Scientist: What surface does this nanobody cover on its target, a bacterial Big-1 domain-containing protein? Here are the starting sequences.

Target: MVTVQVRWKGSNQPVKGSRVALGFDGLDRGVTSPQYTDSNGEARFSGSGTGEVYVDGTTRYTGRLDGRIVVYIPGP

Binder: EVQLQESGGGLVQAGGSLRLSCAASGSVGFIPFMGWYRQAPGKQREVVAVISSSGSADYVDSVKGRFTISRDNAKNTVYLQMNSLKPEDTAVYYCNVIIFRGGPSQEWGKGTLVTVSS

Folding the sequences together gives this model.
Amino acid sequence: MVTVQVRWKGSNQPVKGSRVALGFDGLDRGVTSPQYTDSNGEARFSGSGTGEVYVDGTTRYTGRLDGRIVVYIPGP
Amino acid sequence: EVQLQESGGGLVQAGGSLRLSCAASGSVGFIPFMGWYRQAPGKQREVVAVISSSGSADYVDSVKGRFTISRDNAKNTVYLQMNSLKPEDTAVYYCNVIIFRGGPSQEWGKGTLVTVSS
């Protein structure tokens, strides 16, 4: 289980409605279907591994994909 | 639609080198992964190397140390540098991408033949 929380870098407030997906590393690599962040800025995915977090088509995190991950996007 | 154009295949003697290229064009959008697969005569298609948008690469064991995958995100192009080629590397090499338009989907090239003579 991976929970991604997206926050504004400037205000540190959660971002609702961001399009989030995960890319898992490996020879059998896969990309999840997108999930949109809720009112707490959160999107949830099954699975675990290593790879990347994509927010609105931009890589915002690279590393272990397991548990809770907080990412920041530029703005307000 | 997305189009994949492979190049760089050919005939080479064992111990030689080749560099494969594959450019993705059309409505490509974001490309999380690019990769190379190969299919030798009478065998199933197998993964050779994959590379993420951040440059993280993975290789099948039989090519580690000899092949290097790289990508140019600005050109939506993936490369495979193949060194120290062996006859068992003889195969049709296919470019593969995972693109992200609404959701993930795969696109395949038509393949480029690599023949390694002893």

Colleague: It covers several neighbouring strands and their adjoining loops, a mix of charged, polar and hydrophobic residues. Numbering is sequential along each chain, not an antibody scheme. All structures and outcomes here are computed predictions, plausible but untested by experiment.

Scientist: What does the binder mutation S53->G, in CDR2, do to binding?

Colleague: It severely impairs predicted binding. The serine hydrogen-bonds to the target's E52 and T59, whereas the glycine variant cannot be placed reliably. Losing the hydroxyl or loosening the loop could be responsible.

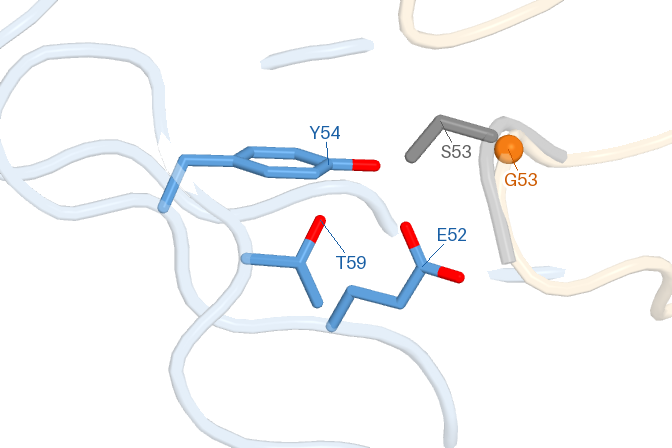
S53->G beside target E52, Y54 and T59, with the old side chain gray, the new one orange and target residues blue. Here and below, any dashes link polar atoms that lie close in one sampled model; a bond that most other predictions lack is treated as absent in the text.

Scientist: Up, down or flat after S52->Y, next door?

Colleague: Far down, by prediction. This serine also hydrogen-bonds to the target's E52. With tyrosine, no dependable binding arrangement emerges, perhaps because the ring needs more room than the site offers.

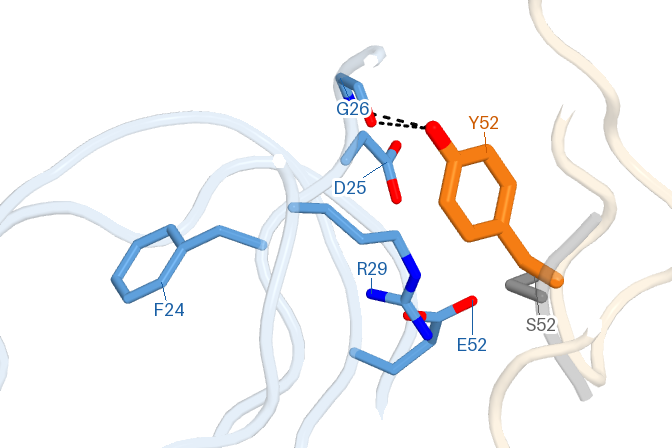
S52->Y near target D25, R29 and E52.

Scientist: Do G102->W and S105->T together, in CDR3, hurt or help?

Colleague: They are predicted to help, and this variant becomes the running best. The glycine grazes target P34, and the tryptophan brushes P34 and R19. Neither residue at binder position 105 makes lasting contact. The binder's R101 gains a backbone hydrogen bond to target R19, which may explain the benefit, but neither mutation can be credited alone.

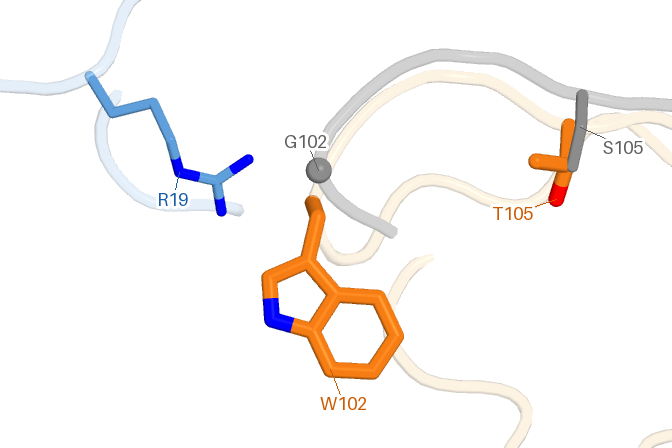
G102->W and S105->T, shown with target R19.

Scientist: Is F30->L with F100->W an improvement over that running best?

Colleague: No, it's a predicted step backward. In CDR1, leucine rests against target Y54 and G57 as the phenylalanine does. In CDR3, tryptophan keeps target R19, A21 and V31 but trades P34 for Y54 and G57. The pair doesn't tell us which mutation matters.

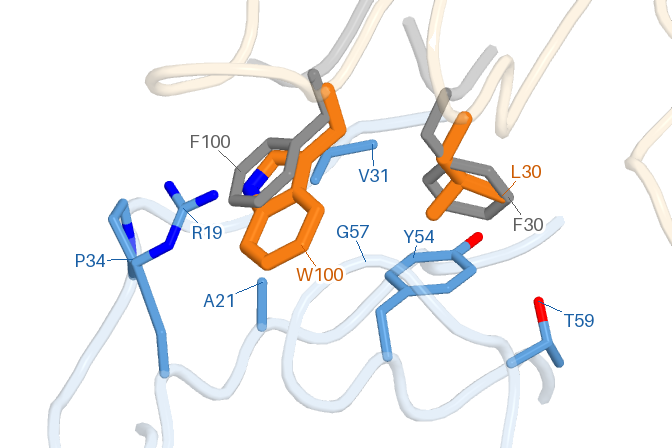
F100->W and F30->L among target R19, A21, V31, P34, Y54 and G57.

Scientist: Does F100->W alone cost us anything?

Colleague: Yes, modelled binding weakens. The larger ring keeps target R19, A21 and P34 and reaches Y54 and G57, but leaves V31. The binder's F33 and S56 also lose touch with target D25. Extra bulk seems to fit poorly here, even though it reaches new surface.

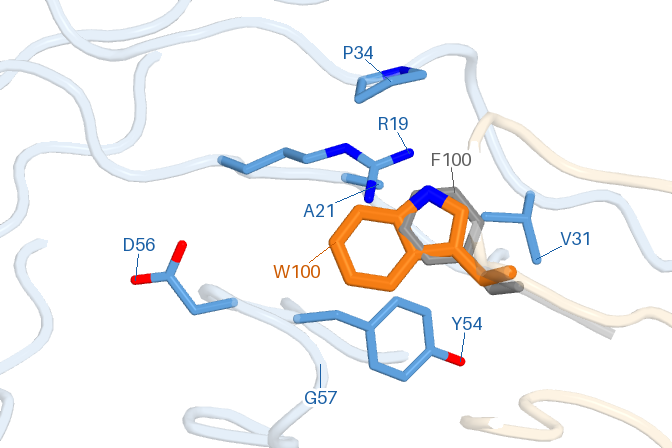
F100->W near target R19, A21, V31, P34, Y54 and G57.

Scientist: Does the binder do better with S53->P?

Colleague: No, it's predicted to bind far worse. In the running best, the serine only skims target Y54 and T59, while proline lies against Y54. Those contacts don't explain the drop. Since glycine also fares badly, serine's hydroxyl or its backbone shape probably matters.

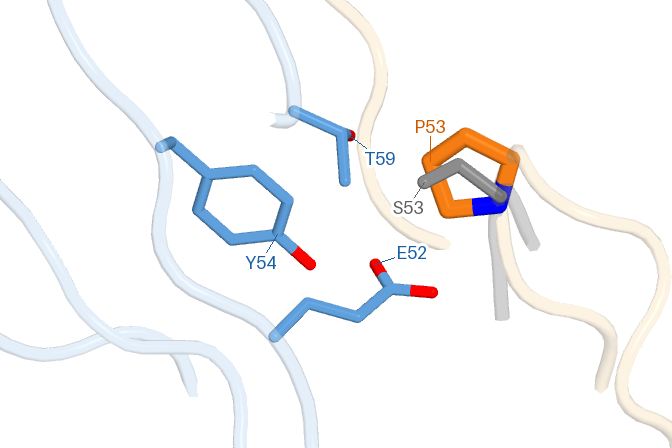
S53->P beside target E52, Y54 and T59.

Scientist: What is the effect of P32->R in CDR1 with Y59->R in CDR2?

Colleague: It impairs predicted binding. R32 keeps the proline's contacts with target V31 and Y54 and hydrogen-bonds to the backbone of G57. Binder position 59 hardly meets target L27 either way. The binder's F100 and W102 gain contact with target Y54 and R19, respectively, but its F30 leaves target Y54 and G57, and its S52 releases target E52. The rearrangement may cost more than it adds.

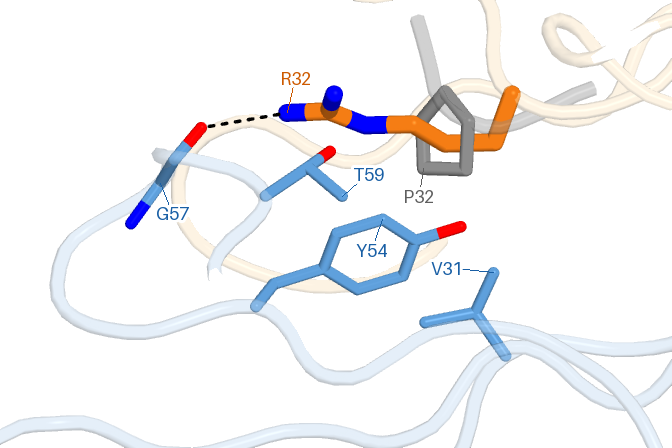
P32->R near target V31, Y54, G57 and T59.

Scientist: Which way does binding go with F30->P?

Colleague: Steeply down, in the prediction. Phenylalanine covers target Y54 and G57, while the proline variant has no trustworthy placement. Proline offers less hydrophobic reach and constrains the backbone, and either could disrupt CDR1.

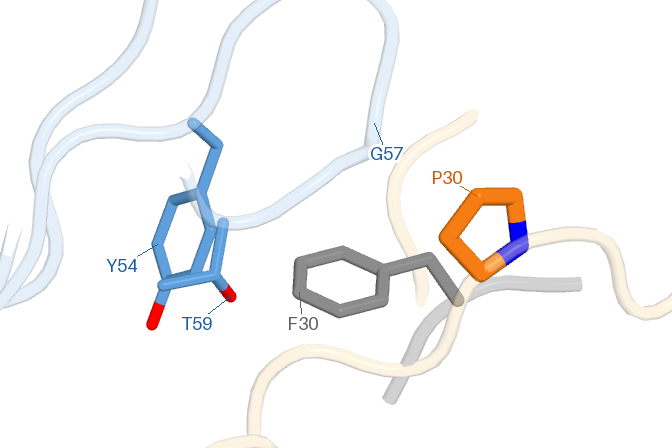
F30->P near target Y54, G57 and T59.

Scientist: Does I98->W, in CDR3, help or hurt?

Colleague: It's expected to hurt. Isoleucine sits against target R29 and V31, and tryptophan shifts to G30 and V31. The binder's F33 picks up target G30 but loses D25 and R29, and binder V50 loses R29 too. The large ring probably disturbs the packing around that arginine.

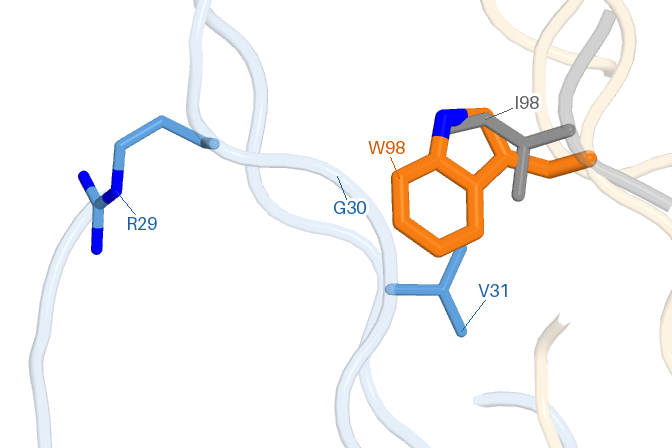
I98->W against target R29, G30 and V31.

Scientist: Does P32->M with Y59->D improve on the running best?

Colleague: No, it's a computed setback. Methionine keeps the proline's contacts with target V31 and Y54, and aspartate, like tyrosine, only brushes target L27. The binder's F33 loses target D25, and its F100 loses target V31. Proline may help shape CDR1, but both variants replacing it also change binder Y59, so the cause stays open.

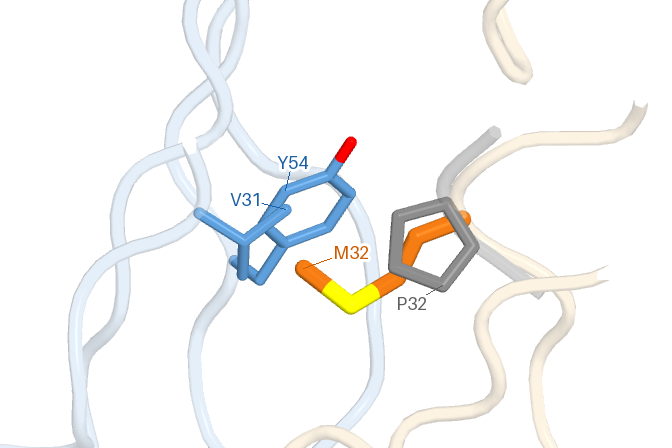
P32->M beside target V31 and Y54.

Scientist: Is there any cost to F33->Y, in CDR1?

Colleague: Yes, predicted binding falls. Phenylalanine nestles against target G23, D25, R29 and V31. Tyrosine keeps all but D25 and adds hydrogen bonds to the backbone of target G23 and F24, while binder S56 loses its bond to D25. The new bonds may not repay the cost of taking a hydroxyl out of water.

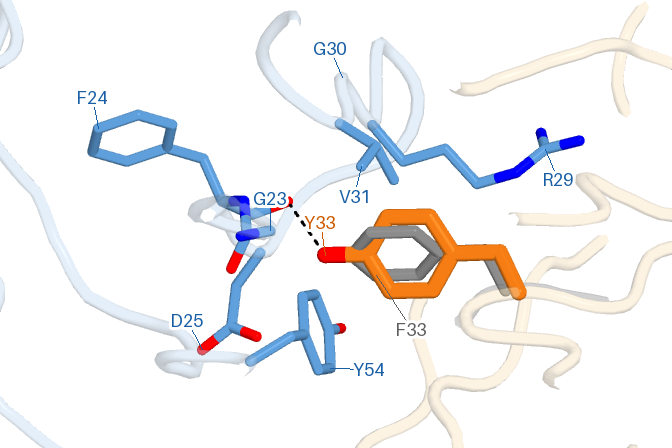
F33->Y among target G23, F24, D25, R29 and V31.

Scientist: Does it bind better with S52->G?

Colleague: No, about the same by prediction, so the running best stands. Glycine gives up the serine's hydrogen bond to target E52, but the backbone of binder S53 forms one instead, perhaps compensating. Given the tyrosine result, small size seems to count more than the hydroxyl. Binder F33 and S56 lose target D25 here too, so that loss alone may not explain the other setbacks.

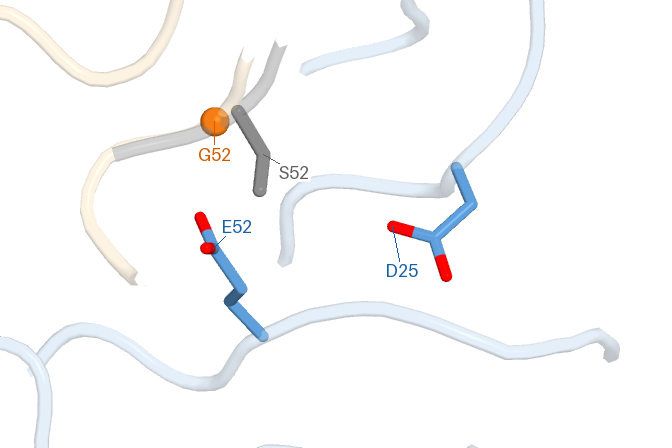
S52->G with target D25 and E52.

Scientist: What do S56->P in CDR2 and P104->D in CDR3 do together?

Colleague: They greatly impair predicted binding. Beforehand, the serine hydrogen-bonds to target D25 and the proline lies on target V31 and T32. Afterward, the model cannot settle on a complex. Either a stiffened CDR2 or a charge beside a hydrophobic contact could be responsible.

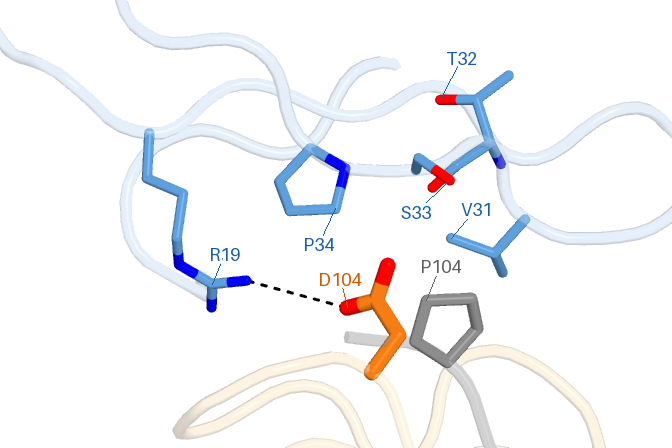
P104->D near target V31, T32, S33 and P34.

Scientist: Does binding rise, fall or hold with S54->I, in CDR2?

Colleague: It's predicted to fall sharply. Serine hydrogen-bonds to target E52, whereas isoleucine presses against E52, T59 and T62. Binder F33 and S56 again lose target D25. A branched hydrocarbon probably suits this polar patch badly, covering a carboxylate without offering it a partner.

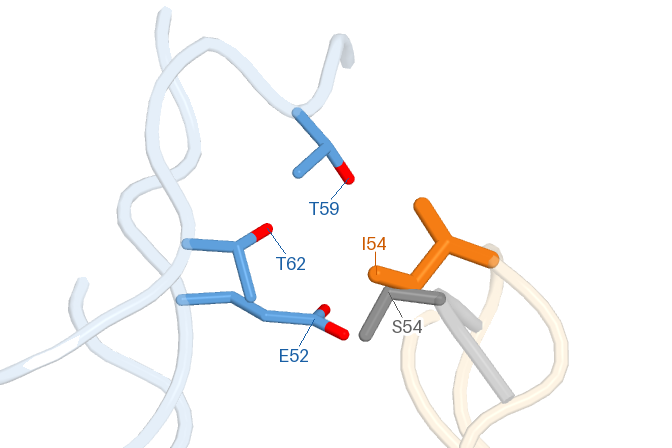
S54->I beside target E52, T59 and T62.

Scientist: Is Q106->D, in CDR3, a help or a hindrance?

Colleague: A large predicted help, and it becomes the running best. Glutamine scarcely reaches target R29, but aspartate forms a salt bridge with it. Pairing those charges apparently far outweighs the contact that binder V50 loses with the same arginine.

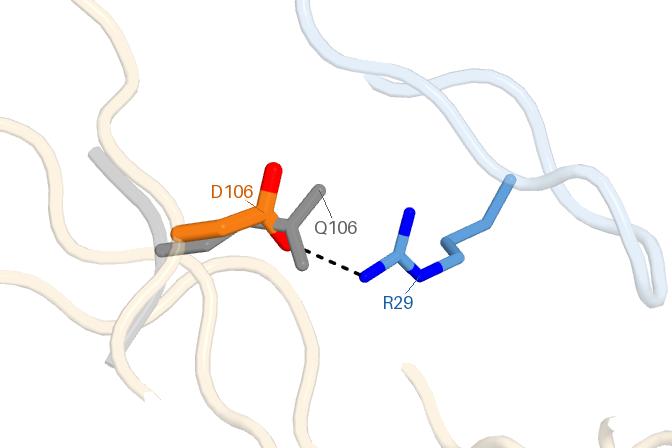
Q106->D beside target R29.

Scientist: Is F100->L an improvement over that running best?

Colleague: Yes, a predicted improvement, and we keep it. Leucine retains target V31 and P34 while giving up the phenylalanine's contacts with R19 and A21. Binder S54 also loses its hydrogen bond to target E52. These losses don't explain the gain, although the tryptophan result likewise suggests that less bulk fits better.

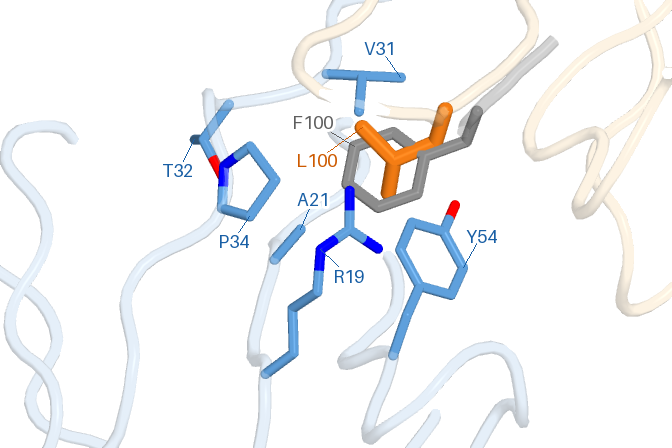
F100->L near target R19, A21, V31 and P34.

Scientist: Which design is best overall?

Colleague: The one carrying F100->L, G102->W, S105->T and Q106->D. It has a confidently modelled interface and is predicted to bind far better than the start.

Final binder: EVQLQESGGGLVQAGGSLRLSCAASGSVGFIPFMGWYRQAPGKQREVVAVISSSGSADYVDSVKGRFTISRDNAKNTVYLQMNSLKPEDTAVYYCNVIILRWGPTDEWGKGTLVTVSS

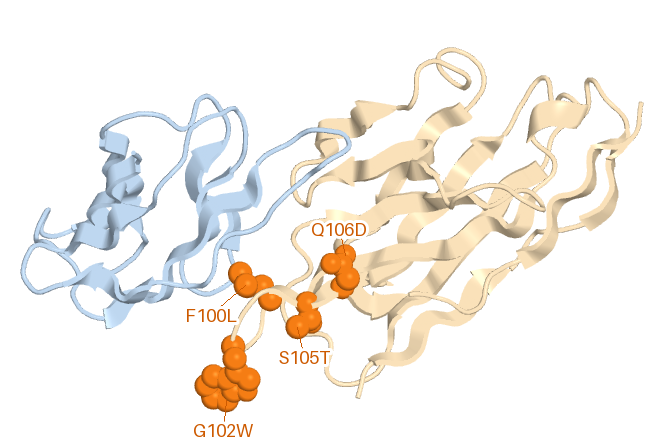
The whole final complex, with the target pale blue, the binder pale orange and side chains that differ from the start as orange spheres.

Scientist: So what does this target want from a binder?

Colleague: The predictions favor an acidic partner for target R29, supplied by binder D106, alongside hydrogen bonds from binder Y37 and N96. Around target V31, they favor hydrophobic side chains of moderate size: the binder's F33, I98 and L100. The binder's F30 and P32 cover target Y54, its V47 and V50 meet target L27, and its R101 backbone bonds to target R19. Near target E52 and T59, small residues are preferred, with serine at binder 53 and 54, and serine or glycine at 52.

They disfavor tryptophan at binder 98 or 100, tyrosine at 33 or 52, isoleucine at 54, proline at 30 or 53, and glycine at 53. Here, matching size and charge appears to matter more than adding contacts.